# Editing a minibinder against pyrimidine dimer DNA glycosylase

The target was a bacterial pyrimidine dimer DNA glycosylase.

Target sequence: MRLWHQDLIPLLPRQQLLGQHREITALRGLGWGRRHATVDYVFDHFPYKLFQFHLLVMATMRERGYHPDPSWYDPFYRGRHCPPYKDLTAVPLTNPIYPEHDAAYLQECLENLAGKGIHLA

Starting binder: GEEEEELEEDDEEMEKLEELQQEVFELMMKLKKYLGDAFDKGKYMKALFAEDSDDPDAYERKLRSLIRILRAKLRKAEQ

Structure prediction before any mutation:
């Protein structure tokens, strides 16, 4: 499990794009705060940043003709079985959304994908 | 055509996996209600997010396995 570098989201093959959506839906809900080496930094940022990243993923999905559940466009929503946020601090959009999505992380993601036989230009 | 059929199959697969994932989470929340602090949600989340989580067939097998395990634990807890 990982958040792919944000610049790779528009380039992901179907399985990785749809998989990213599933992973984010879990992280926004019951998966929040669970230790996972590749996503520990996500929990050091405002939860609103994960929502901003999810918007990028869902926009890419819609451009490709997929229809993610509209409920995920609510930043307070955490899935049907996780209580929504009562308080949520909205933060400005930054580029990158996560500062950890730097050039070194891009290379790490490309190497991971190459290990799966996926070679992005 | 074939492109529209592929998108419909992908939407159906996405919807199926989302429903199975939601069922896992529902069962976990029900089980937590009975077990309180003894419930270890990290155990089930770790299994769900292994390296092959972007493979939809592997993910489906994990979800169905977790559903069976959680249903059995929940029935025992409800006794």
């Amino acid at each position: 499990m990982r958040l792919w570098h944000q610049d790779l989201i528009p380039l992901l093959p179907r399985q990785q794009l749809l998989g990213q959506h599933r992973e984010i839906t879990a992280l926004r809900g019951l998966g929040w705060g669970r230790r996972h080496a590749t996503v520990d930094y996500v929990f050091d940022h405002f939860p609103y940043k994960l929502f901003q990243f999810h918007l990028l993923v869902m926009a890419t999905m819609r451009e490709r003709g997929y229809h993610p559940d509209p409920s995920w466009y609510d930043p307070f929503y955490r899935g049907r079985h996780c209580p929504p946020y009562k308080d949520l601090t909205a933060v400005p959009l930054t580029n990158p959304i996560y500062p950890e999505h730097d050039a070194a992380y891009l290379q790490e993601c490309l190497e991971n994908l190459a290990g799966k036989g996926i070679h992005l230009a | 055509g074939e492109e529209e059929e592929e998108l419909e199959e992908d939407d159906e697969e996405m919807e199926k996996l989302e429903e199975l994932q939601q069922e896992v989470f529902e069962l976990m929340m029900k089980l937590k209600k009975y077990l309180g602090d003894a419930f270890d949600k990290g155990k089930y989340m770790k299994a769900l997010f292994a390296e092959d989580s972007d493979d939809p067939d592997a993910y489906e097998r994990k979800l169905r396995s977790l559903i069976r395990i959680l249903r059995a634990k929940l029935r025992k807890a409800e006794q």

Every structure, gain, loss and neutral result described here was computed rather than measured.

## 1. Glu13Asp/Gln22Leu/Tyr59Phe

In the starting binder, Glu13 grazed target Arg14, Gln22 lay against target Arg80 and His81, and Tyr59 rested on target Arg22. The modelled interface deteriorated sharply. The mutant could not be placed reliably, so no contacts were available to explain the loss.

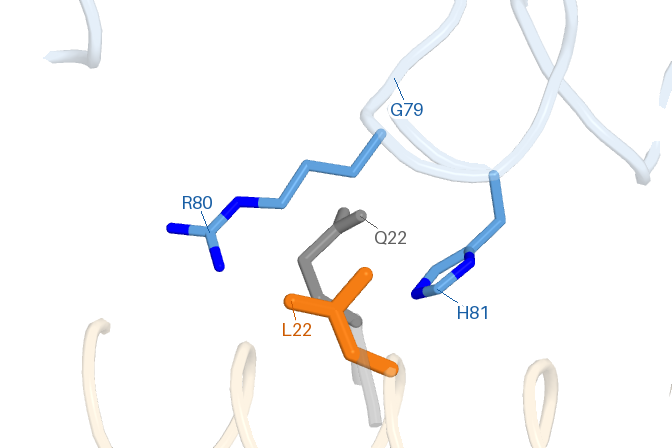
Gln22Leu beside target Gly79, Arg80 and His81, with the old side chain gray, the new one orange and target residues blue. Here and below, any dashes link polar atoms that lie close in one sampled model; the text goes by what most predictions agree on, which may be fewer bonds.

## 2. Gln21Asp/Ser53Asp

Binder Gln21, in helix 1, hydrogen-bonded to target Thr25, while loop residue Ser53 bonded to target Arg22 and Glu23. The pair of edits was expected to hurt badly. No dependable complex emerged, although a carboxylate at position 53 could plausibly have repelled target Glu23.

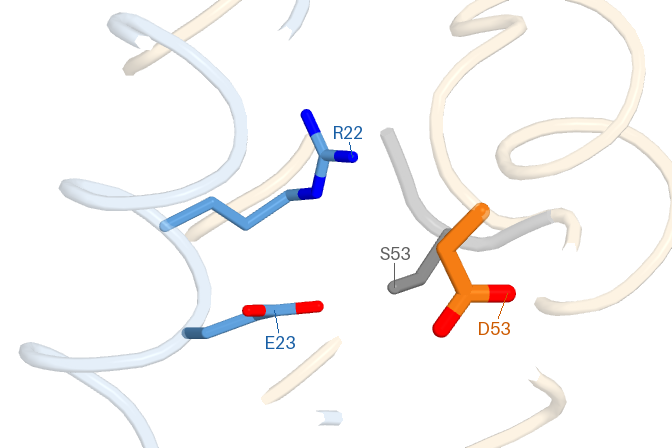
Ser53Asp beside target Arg22 and Glu23.

## 3. Glu2Val/Lys41Met

Binder Glu2 had no lasting target contact; Lys41, in helix 2, bonded to the backbone of target Leu30 and leaned on target Arg34. The modelled interface improved, and this mutant became the current lead. Val2 remained unengaged, Met41 stayed against the arginine, and binder Phe49 gained contacts with target Leu27 and Gly31. Removing a positive charge beside Arg34 may have helped, but neither edit was tested alone.

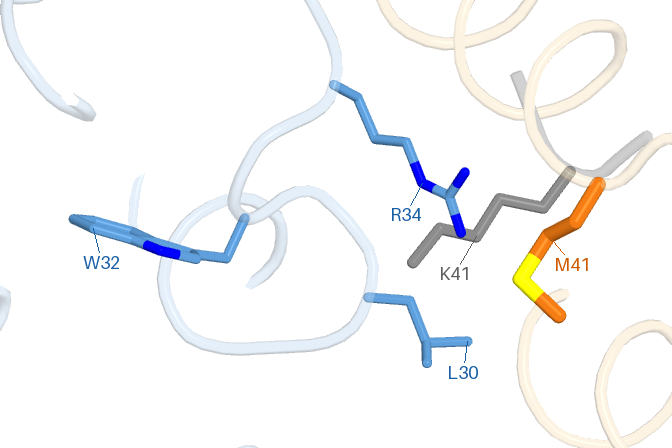
Lys41Met near target Leu30, Trp32 and Arg34.

## 4. Glu26Asp/Glu51Asp

Binder Glu26 rested on target His81, and Glu51, in the loop, brushed target Glu23. Shortening both acids was expected to hurt. Asp26 added a hydrogen bond to His81 and Asp51 grazed target Met1, but the neighbouring binder residues Asp52 and Ser53 lost a salt bridge and a backbone hydrogen bond, respectively. Disturbing the loop may have contributed, though the contacts gave no clear verdict.

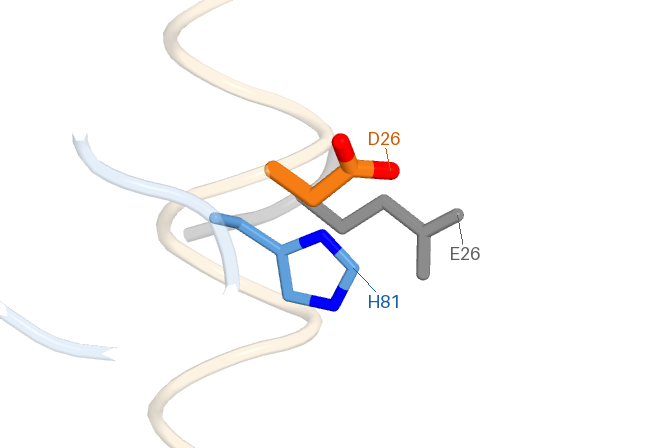
Glu26Asp beside target His81.

## 5. Asp10Ala/Asp52Leu

Binder Asp10 formed a salt bridge with target Arg14 and a hydrogen bond with target Tyr66. Binder Asp52 paired with target Lys116 but lay near the like-charged Glu23. Without these acids, the modelled interface deteriorated greatly. Ala10 kept only packing on Tyr66, while Leu52 settled against target Met1, Arg22 and Glu23. The new packing probably could not repay the lost polar bonds.

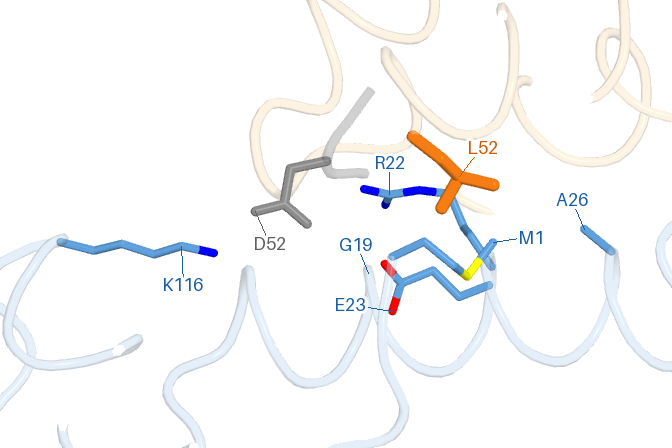
Asp52Leu among target Met1, Arg22, Glu23 and Lys116.

## 6. Leu7Ala/Met14His/Phe25Ile

Along binder helix 1, Leu7 touched target Gly65 and Tyr66, Met14 touched target Met61, and Phe25 covered target Ala26 and Leu30. The combination was expected to hurt severely. His14 found a hydrogen bond to target Arg22, but Ala7 scarcely reached the surface and Ile25 exchanged Ala26 for target His81. Shrinking two hydrophobic side chains was a plausible cause.

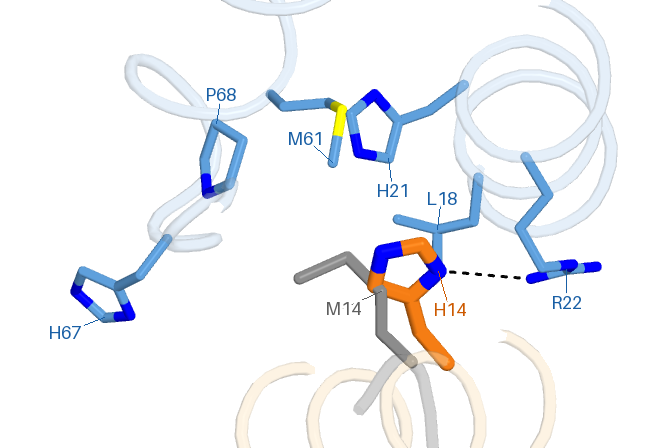
Met14His near target Leu18, His21, Arg22 and Met61.

## 7. Glu6Gln/Asp10Tyr/Asp52Trp

Binder Glu6 had no regular partner, whereas Asp10 held target Arg14 and Tyr66, and Asp52 paired with target Lys116. The modelled interface deteriorated steeply, leaving no trustworthy binding arrangement. Neither aromatic replacement could form a salt bridge, and their bulk may have added crowding.

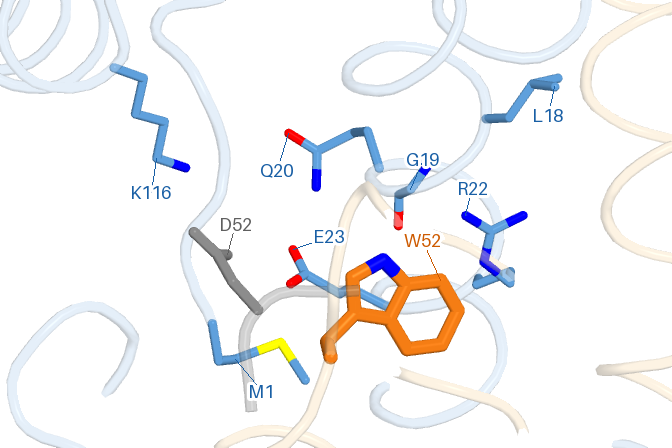
Asp52Trp, overlaid on the earlier design's pose, near target Arg22, Glu23 and Lys116.

## 8. Asp10Tyr/Phe25Val

This mutant again replaced Asp10, the partner of target Arg14 and Tyr66, along with Phe25, which lay over target Ala26 and Leu30. It was expected to hurt greatly, and its placement was uncertain. Losing a charge pair and a broad nonpolar contact may have loosened helix 1 at two separate points.

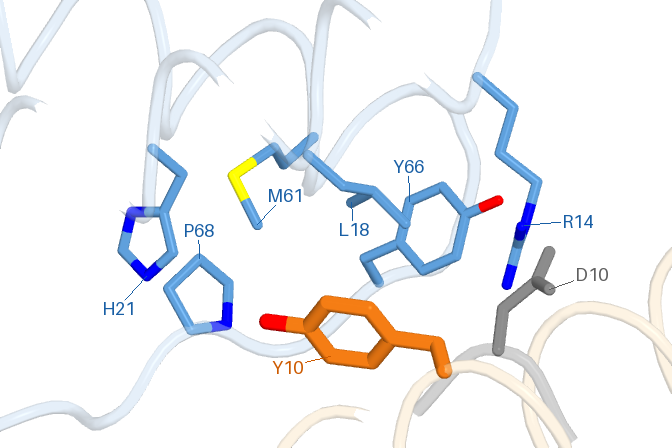
Asp10Tyr near target Arg14, Leu18 and Tyr66.

## 9. Phe49Leu/Asp54Glu

Binder Phe49, in helix 2, contacted target Met1, Ala26, Leu27 and Gly31; loop residue Asp54 bonded to target Gln16 and Lys116. These edits were expected to help, and both joined the current lead. Leu49 lay against target Met1 and Arg34, Glu54 kept the aspartate's partners, and binder Gln21 gained a bond to the backbone of target Arg22. The smaller leucine or longer acid may have allowed better seating, even though binder Asp52 lost its salt bridge.

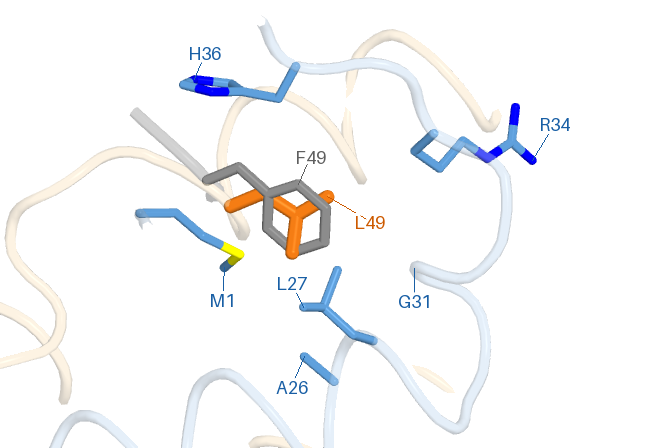
Phe49Leu among target Met1, Ala26, Leu27, Gly31 and Arg34.

## 10. Leu7Ile/Met41Phe

Binder Leu7 sat on target Gly65 and Tyr66, and Met41 now only skimmed target Arg34. A large deterioration of the modelled interface followed. Yet Ile7 kept both partners, and Phe41 lay against target Leu30 and Arg34, so the contacts did not account for the result.

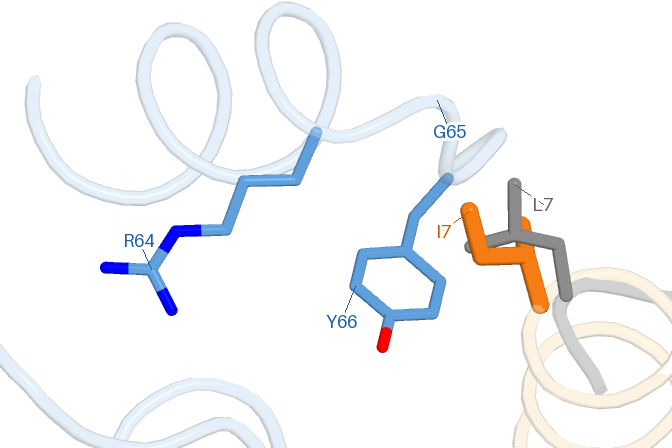
Leu7Ile beside target Arg64, Gly65 and Tyr66.

## 11. Gln22Asp/Arg61Lys

Binder Gln22 touched target Gly79 and bonded to the backbone of target Arg80; Arg61, in helix 3, made no persistent target contact. The modelled interface deteriorated. Lys61 stayed unengaged, while Asp22 traded the backbone bond for a salt bridge with Arg80. Glutamine's reach and neutral amide may have suited this target loop better than a charge did.

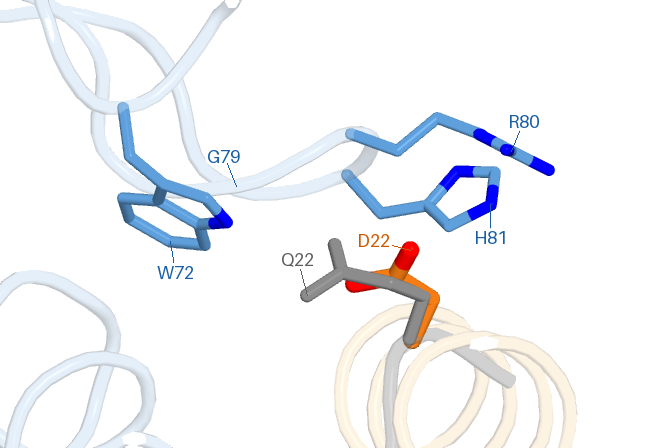
Gln22Asp beside target Gly79, Arg80 and His81.

## 12. Leu7Ile/Met14Gln/Ser53Ile

Binder Leu7 contacted target Gly65 and Tyr66, Met14 contacted target His21 and Met61, and Ser53 bonded to target Arg22 and Glu23. Together the edits were expected to hurt substantially. The binder shifted to a different pose in which none of the new residues held a steady contact. A branched hydrocarbon replacing the small hydroxyl at 53 could have dislodged the loop.

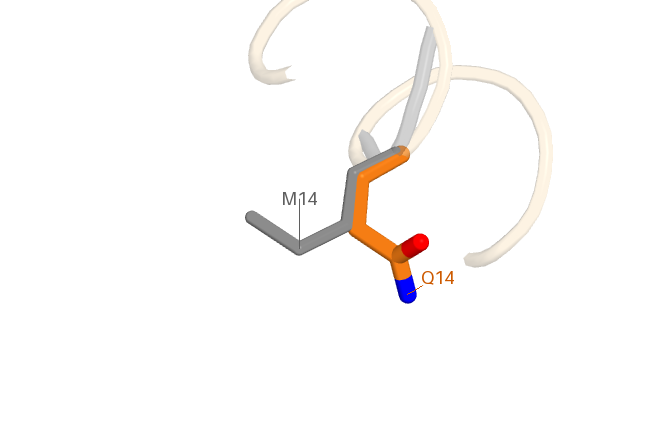
Met14Gln, with the earlier binder overlaid on the mutant's pose and no target residue near enough to draw.

## 13. Glu51Trp/Glu54Asp/Pro56Glu

Binder Glu51 brushed target Met1, Glu54 bonded to target Gln16 and Lys116, and Pro56 grazed target Gln15 and Arg22. The modelled interface deteriorated drastically, and no credible placement was found. Adding a bulky ring to the loop while removing proline from helix 3 may have altered the local backbone shape.

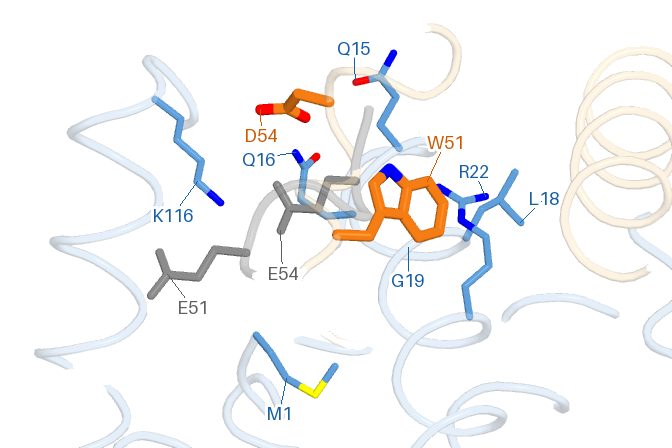
Glu54Asp and Glu51Trp, overlaid on the earlier design's pose, near target Met1, Gln16 and Lys116.

## 14. Asp11Glu/Glu54Asp

Binder Asp11 rested on target Tyr66 and bonded to both the backbone and side chain of target His67; Glu54 engaged target Gln16 and Lys116. The modelled interface was essentially unchanged, and the current lead stayed. Both replacements kept these partners, suggesting tolerance of either acid length. This hinted, without proving it, that Phe49Leu had mattered more in mutant 9.

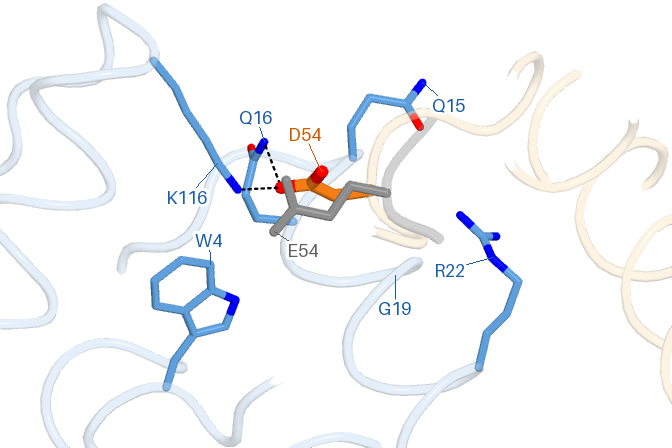
Glu54Asp near target Gln15, Gln16 and Lys116.

## 15. Asp11Leu/Met14Tyr

Binder Asp11 supplied hydrogen bonds to target His67, and Met14 lay against target His21 and Met61. The edits were expected neither to help nor to hurt, and were not retained. Leu11 kept only target Tyr66, while Tyr14 spread across target Leu18, His21, Met61 and Tyr66. Broader packing may have offset the missing hydrogen bonds.

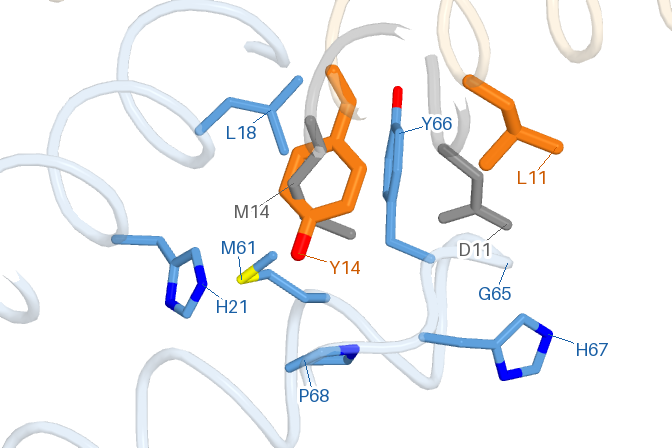
Met14Tyr and Asp11Leu near target Leu18, His21, Met61, Tyr66 and His67.

## 16. Glu19Asp/Glu51Asp

Binder Glu19 formed a salt bridge with target Arg80, and Glu51 lightly touched target Met1. The modelled interface held about level, leaving the current lead in place. Both aspartates reproduced those contacts, so side-chain length appeared to matter little here.

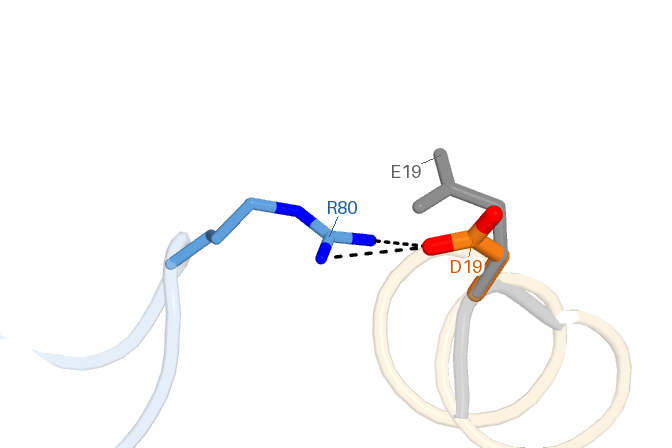
Glu19Asp beside target Arg80.

## 17. Leu7Ile/Met14Gln/Gly42Glu

Binder Leu7 lay on target Gly65 and Tyr66, Met14 met target His21 and Met61, and Gly42, in helix 2, hardly reached target Arg34. The modelled interface improved, making this mutant the current lead. Ile7 preserved its packing, Gln14 kept His21 and bonded to target Arg22, and Glu42 formed a salt bridge with Arg34. The added polar pairings probably contributed. Because mutant 12 shared the first two edits, its loss now pointed toward Ser53Ile.

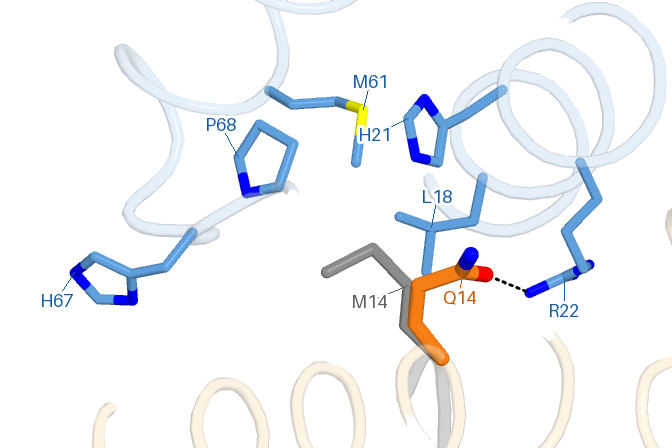
Met14Gln near target His21, Arg22 and Met61.

## 18. Met41Phe/Glu51Asp

Binder Met41 skimmed target Arg34, while Glu51 had no stable partner. This pair was expected to hurt. Phe41 pressed against Arg34, and Asp51 bonded to the backbone of target Met1 but approached the negative charge of target Glu23. Repulsion was one possibility, although Asp51 had been tolerated in mutant 16; Phe41, by contrast, had accompanied a loss both times it appeared.

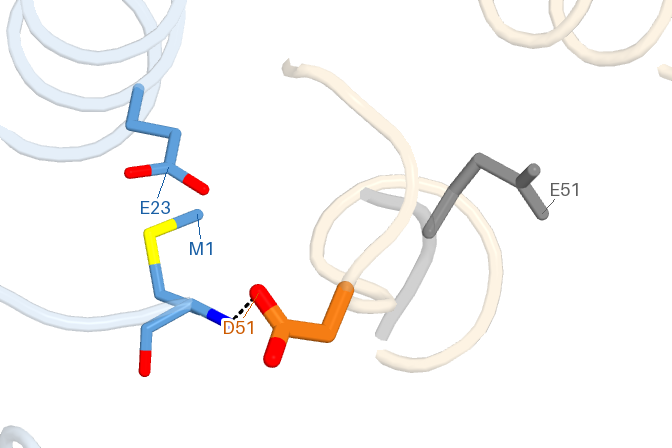
Glu51Asp beside target Met1 and Glu23.

## 19. Ser53Asn/Glu54Asp

Binder Ser53 hydrogen-bonded to target Gly19, Arg22 and Glu23, and Glu54 contacted target Gln15, Gln16 and Lys116. With both replaced, the modelled interface deteriorated. Asn53 bonded only through its backbone, and Asp54 lost the contact with Gln15. Since aspartate at 54 had been tolerated in mutant 14, losing the serine hydroxyl seemed the likelier cause.

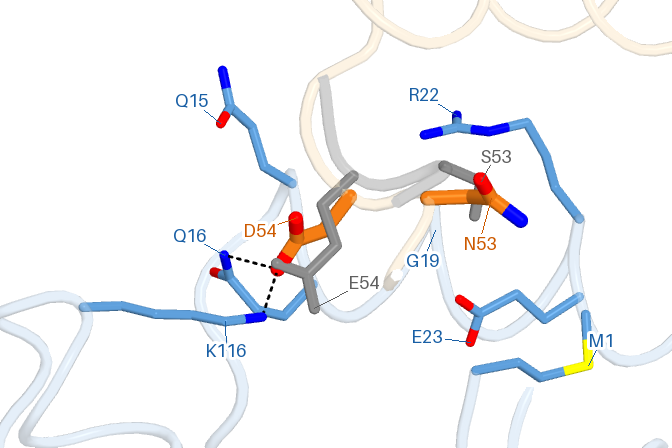
Glu54Asp and Ser53Asn near target Gln16, Gly19, Arg22, Glu23 and Lys116.

## The resulting design and the target's preferences

Mutant 17 was the best design overall, with a modelled interface greatly improved over the start. It carried Glu2Val/Leu7Ile/Met14Gln/Lys41Met/Gly42Glu/Phe49Leu/Asp54Glu.

Final binder: GVEEEEIEEDDEEQEKLEELQQEVFELMMKLKKYLGDAFDMEKYMKALLAEDSEDPDAYERKLRSLIRILRAKLRKAEQ

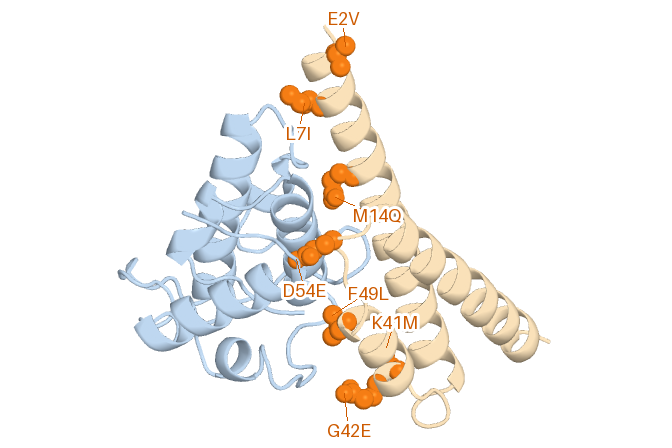
The whole final complex, with the target pale blue, the binder pale orange and side chains that differ from the start as orange spheres.

The predictions favored binder acids facing the target's positive charges: Asp10 at Arg14, Glu42 at Arg34, and either acid at position 54 against Lys116. They also favored neutral hydrogen-bonding side chains, with Gln14 at target Arg22, Gln21 at target Thr25, Gln22 at the backbone of target Arg80, and the small Ser53 beside target Gly19 and Glu23. An acid at binder position 11 suited target His67, though leucine was tolerated there alongside Tyr14.

Nonpolar packing in the favored models came from leucine or isoleucine at binder position 7 on target Tyr66, from Phe25, Met29 and Met45 around target Leu30, and from Leu49 on target Met1, with methionine at 41 near target Arg34.

The predictions argued against replacing binder Asp10, Gln22 or Ser53, shrinking Phe25, or placing phenylalanine at 41 or large hydrophobic residues at 51 and 52. Because every mutant combined edits, each of these single-position preferences remained an inference.